The target is a single-stranded DNA-binding protein: MSGSVNKVILVGNLGKDPEVRRGQSGAKIVSFSLATSDTWNDRVSGERRERTEWHRIVIFNDRLADLAESFLRKGRKVYLEGALQTRKWTGQDGTENYTTEVIVDRFRGELVLLDSRPEGETQF

The starting binder is a 79-residue miniprotein: MPPLTDQIEALLIAFFYKRRRYAETKDPEDELIYKLAYAELKRRGANPEEYGKKYGDYFLKLFKRNGLDEKALELFVPQ

Folding the sequences together gives this model.
């Protein structure tokens, strides 16, 4: 094992239904955006406030890709484990771009479909 | 005891499941994950045994539905 750690754990909700594609080998690749949110009451106005961060998720794990394609829909809540990966790509105008993704691969990733919890009356 | 929020739930899943995985795999990364999850739960005043006792049926259903090893919960869920 290397001397570094690259681990991401997220719990959040899907922003859209997953997208499915095939890699060069024919292997299924599932991607989606995952929202994580902070909520608080504004000290001055008393209004409820919310800040949302979006994470791009890409699943290369065959079993978890099948699970995601079959059961994940817009709004579904999941727990996942993955790693950060930044890929470089060139736009049509020649501009170099970078995209950071959370990668769920065969060996080090997890995907857990969450249900409604018995947490009490109000969520947020 | 703190409510079962998304953050507490995530930490509990990481703790219960990865501790079980480490017992079987001896993979140092599994050990790192569950120990870090435990440390953060402790910092938040969240005792995993209390959640296993109070929400055991919820976690058992969650693990069964997702094909996770239910033995992860045996030590903390009342019989």

The site spans the target's strands, including Tyr79, Glu81, Glu110 and Val112, and a loop running through Leu114 and Arg117. All structures and effects here come from prediction, and real binding may differ. Every replacement is in the binder, and each mutant is compared with the parent sequence, the best design so far.

## Lysines at 33 and 62

What happens with Ile33 to Lys and Leu62 to Lys? Ile33 lies against target Lys7, and Leu62 against target Val112 and Leu114. The pair is predicted to weaken binding sharply, leaving no reliable placement for the binder. Charge beside another lysine or a hydrophobic patch could be responsible.

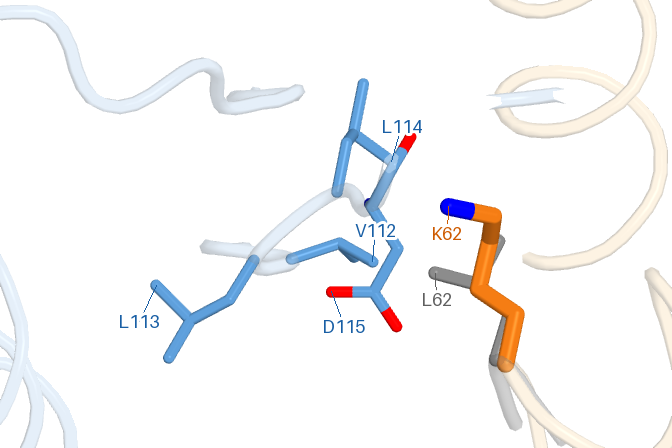
Leu62 to Lys, overlaid on the parent's pose near target Val112, Leu113, Leu114 and Asp115, with the old side chain gray, the new orange and target residues blue. Dashes in these pictures mark polar contacts in a single prediction; the discussion ignores those that don't recur across predictions.

## Positions 17 and 23

How do Tyr17 to His and Ala23 to Glu fare? In the first helix, Tyr17 hydrogen-bonds to target Glu110, while Ala23 has no lasting partner. Together they are expected to help, and both enter the parent sequence. His17 keeps the bond with a smaller ring and Glu23 stays clear of the target, so the contacts don't explain the gain.

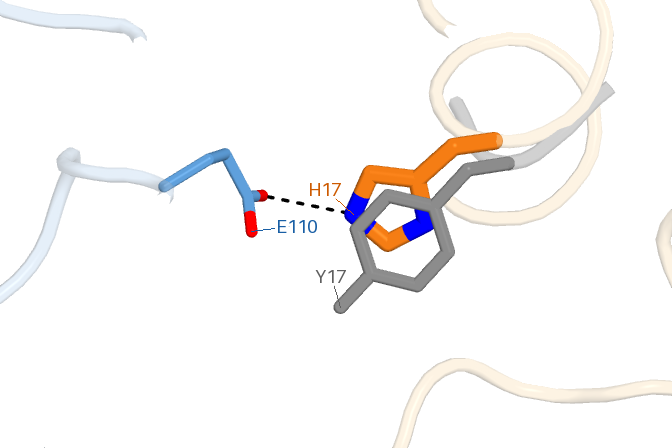
Tyr17 to His beside target Glu110.

## Leucine at 9

What about Glu9 to Leu? The glutamate touches target Leu114 and forms a salt bridge with target Arg117. Binding is predicted to strengthen, and Leu9 is carried forward. It keeps only the Leu114 contact, and binder Arg21 loses its bridge to target Glu110. A hydrophobic match with Leu114 apparently outweighs the lost charge pairs.

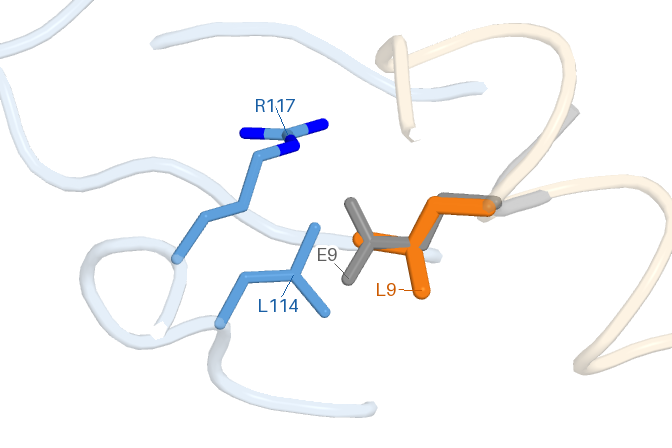
Glu9 to Leu near target Leu114 and Arg117.

## Isoleucine at 28

Does Pro28 to Ile matter? This second-helix proline makes no consistent contact with the target. Predicted binding is about the same, so the proline stays. Isoleucine finds no regular partner either, which may explain the indifference.

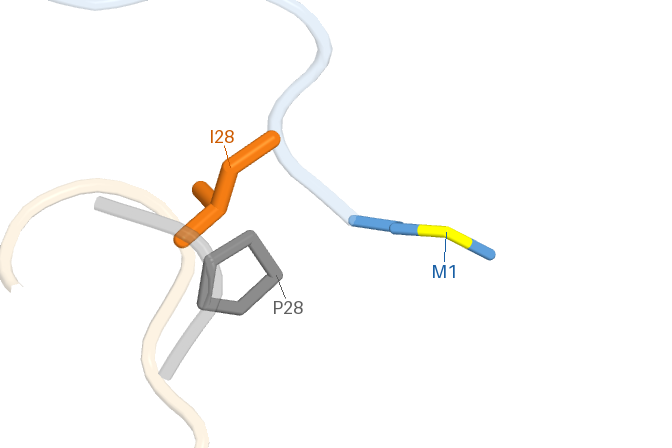
Pro28 to Ile near target Met1.

## Positions 6 and 17

What follows from Asp6 to Glu with His17 to Phe? Asp6 touches target Val11 and pairs with target Lys77 and Arg117, while His17 bonds to target Glu110. This mutant is expected to hurt badly. Glu6 retains only Lys77, and Phe17, unable to donate a side-chain hydrogen bond, rests against target Val112 instead. Either disruption could account for the drop.

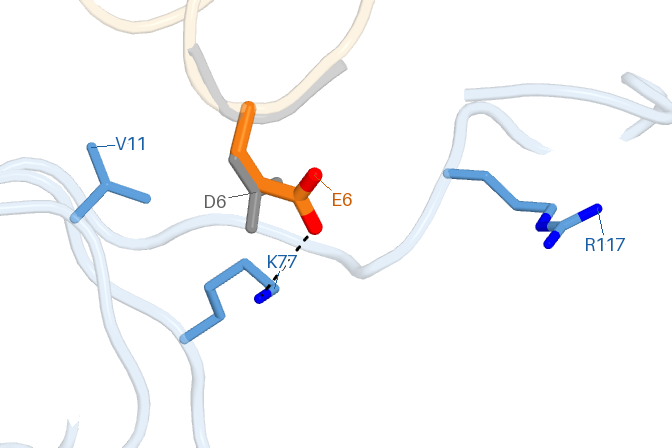
Asp6 to Glu among target Val11, Lys77 and Arg117.

## Positions 32 and 33

How does the second helix take Leu32 to Asn and Ile33 to Met? These residues meet target Val5 and Lys7, respectively. The prediction is much weaker binding. Met33 keeps Lys7 and adds target Ile9, but polar Asn32 leaves Val5. That lost hydrophobic contact is a plausible cause, though the two effects can't be separated.

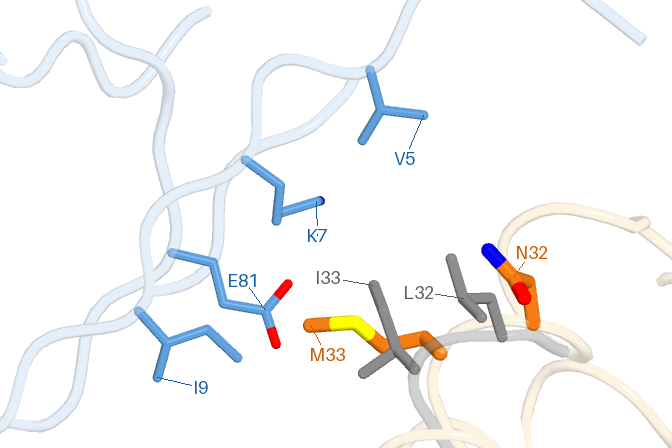
Leu32 to Asn and Ile33 to Met near target Val5, Lys7, Ile9 and Glu81.

## Tyrosine at 18

What does Lys18 to Tyr do? The lysine forms salt bridges with target Glu81 and Glu110 but sits near the like charge of target Lys7. The replacement is predicted to weaken binding greatly. Tyr18 hydrogen-bonds to Lys7 and Glu81, yet both bridges are gone, and its long, rigid side chain may fit poorly here.

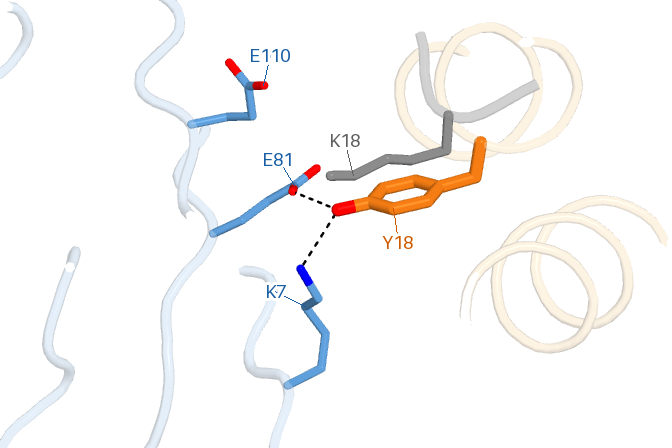
Lys18 to Tyr among target Lys7, Glu81 and Glu110.

## Leucine at 13

Does Ile13 to Leu make a difference? Ile13 rests against the ring of target Tyr79. Little change in binding is expected, and the parent sequence stands. Leucine makes the same contact, suggesting that either branching pattern serves.

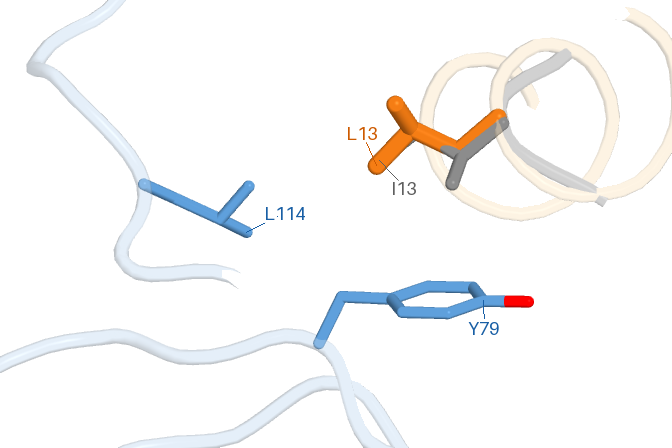
Ile13 to Leu near target Tyr79 and Leu114.

## Positions 18 and 66

How about Lys18 to Arg with Asn66 to His? Lys18 bridges target Glu81 and Glu110, while Asn66, in the third helix, touches target Val112 and hydrogen-bonds to the backbone of target Leu113. A large loss of binding is predicted. His66 preserves those interactions, whereas Arg18 gives up Glu110 and remains near target Lys7. Arginine may be the poorer fit, but neither replacement is tested alone.

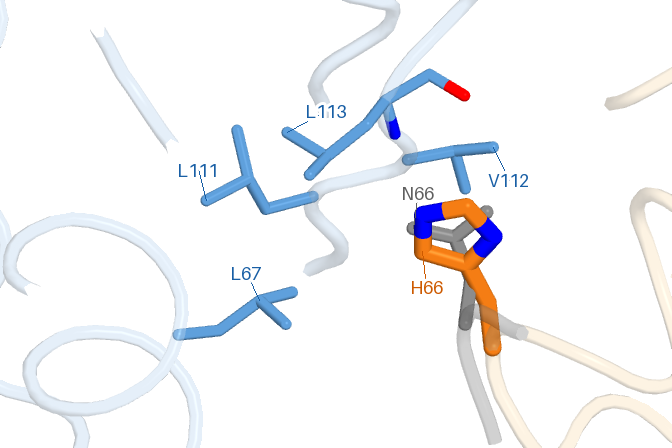
Asn66 to His near target Leu67, Leu111, Val112 and Leu113.

## Positions 6 and 9

What comes of Asp6 to Asn and Leu9 to Phe? Asp6 pairs with target Lys77 and Arg117, and Leu9 touches target Leu114. The combination is expected to hurt considerably. Neutral Asn6 trades its salt bridges for a hydrogen bond to Lys77, while Phe9 still meets Leu114. The missing charge is a likely cause, though the bulkier ring may contribute.

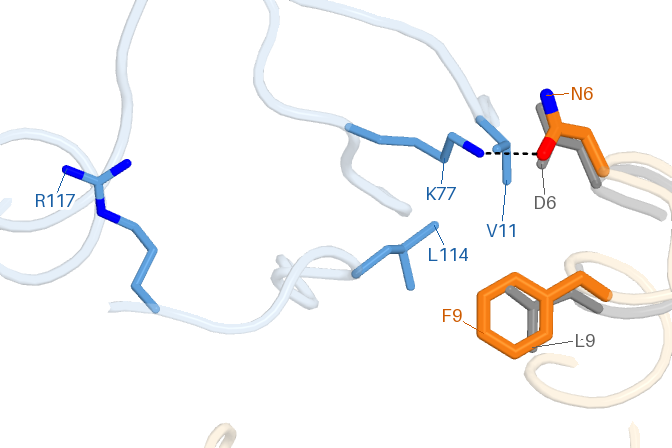
Asp6 to Asn and Leu9 to Phe near target Val11, Lys77, Leu114 and Arg117.

## Leucine at 33

What does Ile33 to Leu do by itself? Ile33 lies along target Lys7. Predicted binding holds roughly level, and isoleucine is retained. Leu33 touches target Ile9 instead, perhaps exchanging one contact for another of similar value.

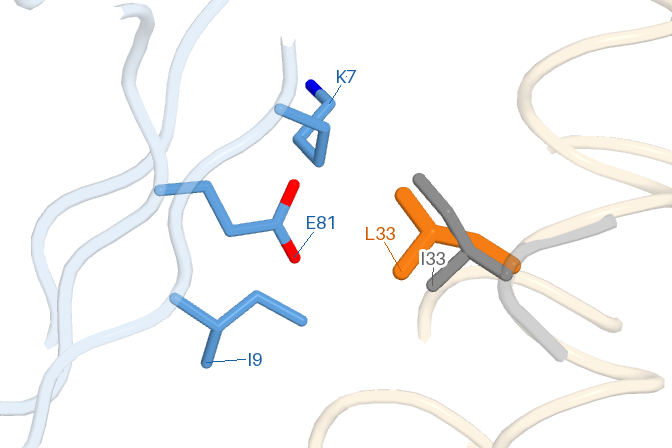
Ile33 to Leu near target Lys7, Ile9 and Glu81.

## Histidine at 18

How does Lys18 to His compare? Again the lysine's partners are target Glu81 and Glu110, with target Lys7 close by. This replacement is predicted to strengthen binding and joins the parent sequence. His18 touches and hydrogen-bonds to Glu81, and binder Arg21 regains its bridge to Glu110. Being mostly neutral, histidine probably eases repulsion from Lys7. Tyrosine is neutral too, so compactness seems to matter as well.

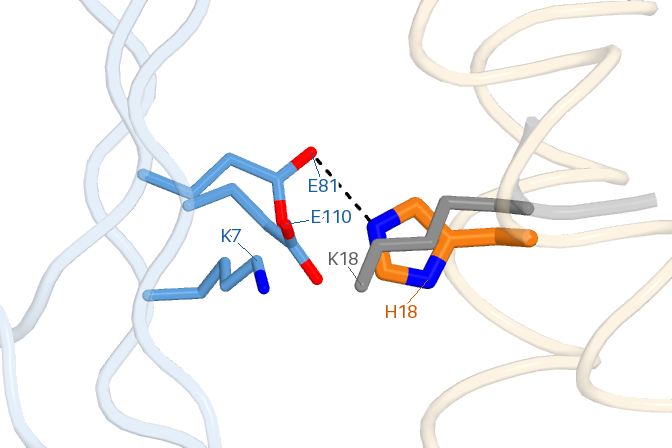
Lys18 to His among target Lys7, Glu81 and Glu110.

## Tyrosine at 17

What if His17 to Tyr restores the starting residue? His17 touches and hydrogen-bonds to target Glu110. The reversal is expected to hurt, so histidine stays. Tyr17 makes the same contacts, but binder Arg21 loses its bridge to Glu110, perhaps crowded by the larger ring. This suggests His17 also contributed to the earlier gain alongside Glu23.

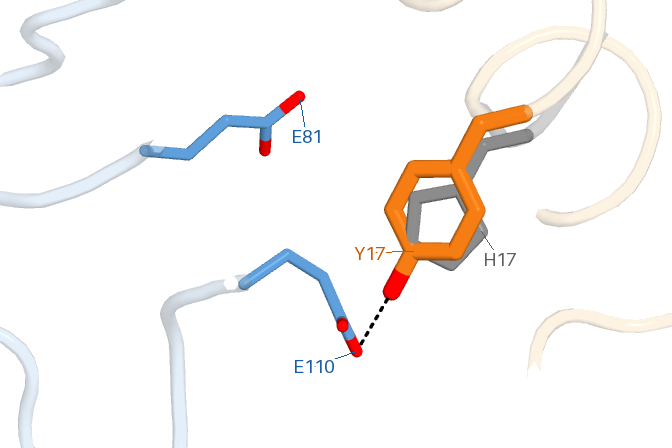
His17 to Tyr near target Glu81 and Glu110.

## Phenylalanine at 68

What is the effect of Leu68 to Phe? This loop leucine only grazes target Glu110 and Val112. Binding is predicted to weaken. Phe68 makes fuller contact with both, so the contacts offer no clear explanation, though crowding around Glu110 is possible.

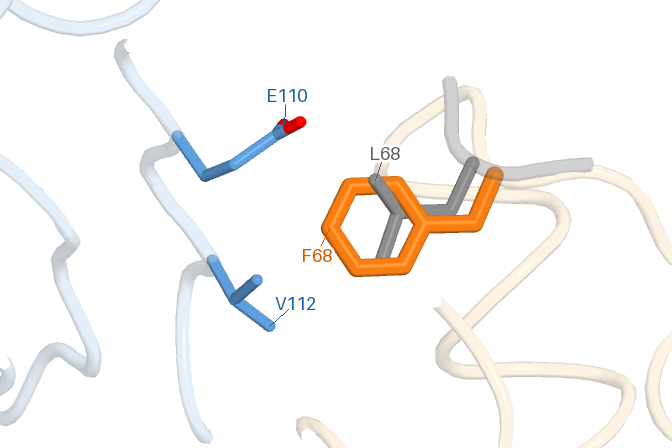
Leu68 to Phe beside target Glu110 and Val112.

## Tyrosine at 4

Where does Leu4 to Tyr lead? In the binder's opening loop, Leu4 brushes target Arg117. The mutant is expected to bind more weakly. Tyr4 settles on no target residue, but so faint a lost contact hardly explains the result.

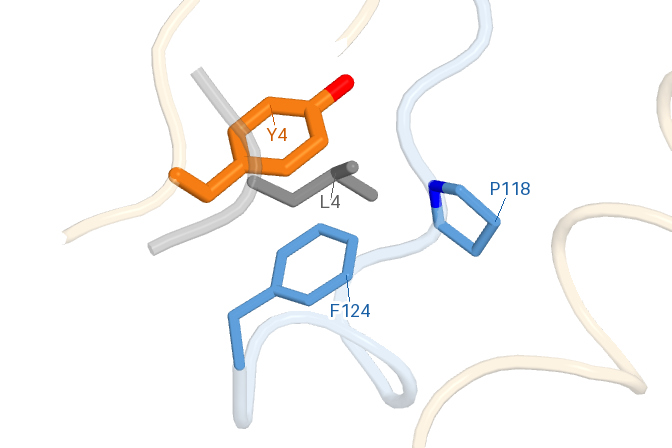
Leu4 to Tyr near target Pro118 and Phe124.

## Lysine at 3

Does Pro3 to Lys change anything? The proline has only a glancing contact with target Glu121. The predicted effect is negligible, and the parent sequence is kept. Lys3 forms no lasting salt bridge, possibly because both residues lie in mobile loops.

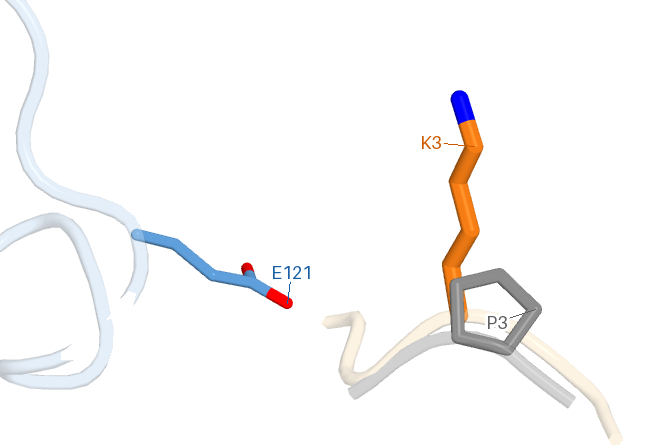
Pro3 to Lys near target Glu121.

## What this target wants

The best design carries Glu9 to Leu, Tyr17 to His, Lys18 to His and Ala23 to Glu: MPPLTDQILALLIAFFHHRRRYEETKDPEDELIYKLAYAELKRRGANPEEYGKKYGDYFLKLFKRNGLDEKALELFVPQ

It is predicted to bind far better than the starting binder, with a confidently modelled interface.

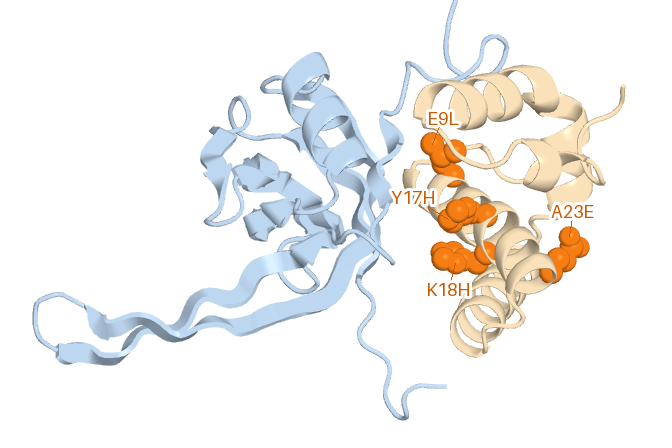
The final complex, with the target pale blue, the binder pale orange and the changed side chains as orange spheres.

The predictions favor compact hydrogen-bonding side chains facing the target's acidic strand residues: His17 at Glu110 and His18 at Glu81, with room for binder Arg21 to reach Glu110. They also favor leucine over glutamate at binder position 9, against target Leu114, and accept isoleucine or leucine at 13 and 33.

Binder Asp6 appears worth keeping for target Lys77 and Arg117, as do Leu32 for target Val5, Leu62 for target Val112 and Leu114, and Asn66 for the target's Leu113 backbone. Those positions were changed only in paired replacements, so the evidence is less direct.

The predictions argue against tyrosine at binder positions 4, 17 and 18, phenylalanine at 68 and, more tentatively, charged or polar residues in place of the hydrophobic contacts. At this site, side-chain fit seems to count for more than simply adding contacts.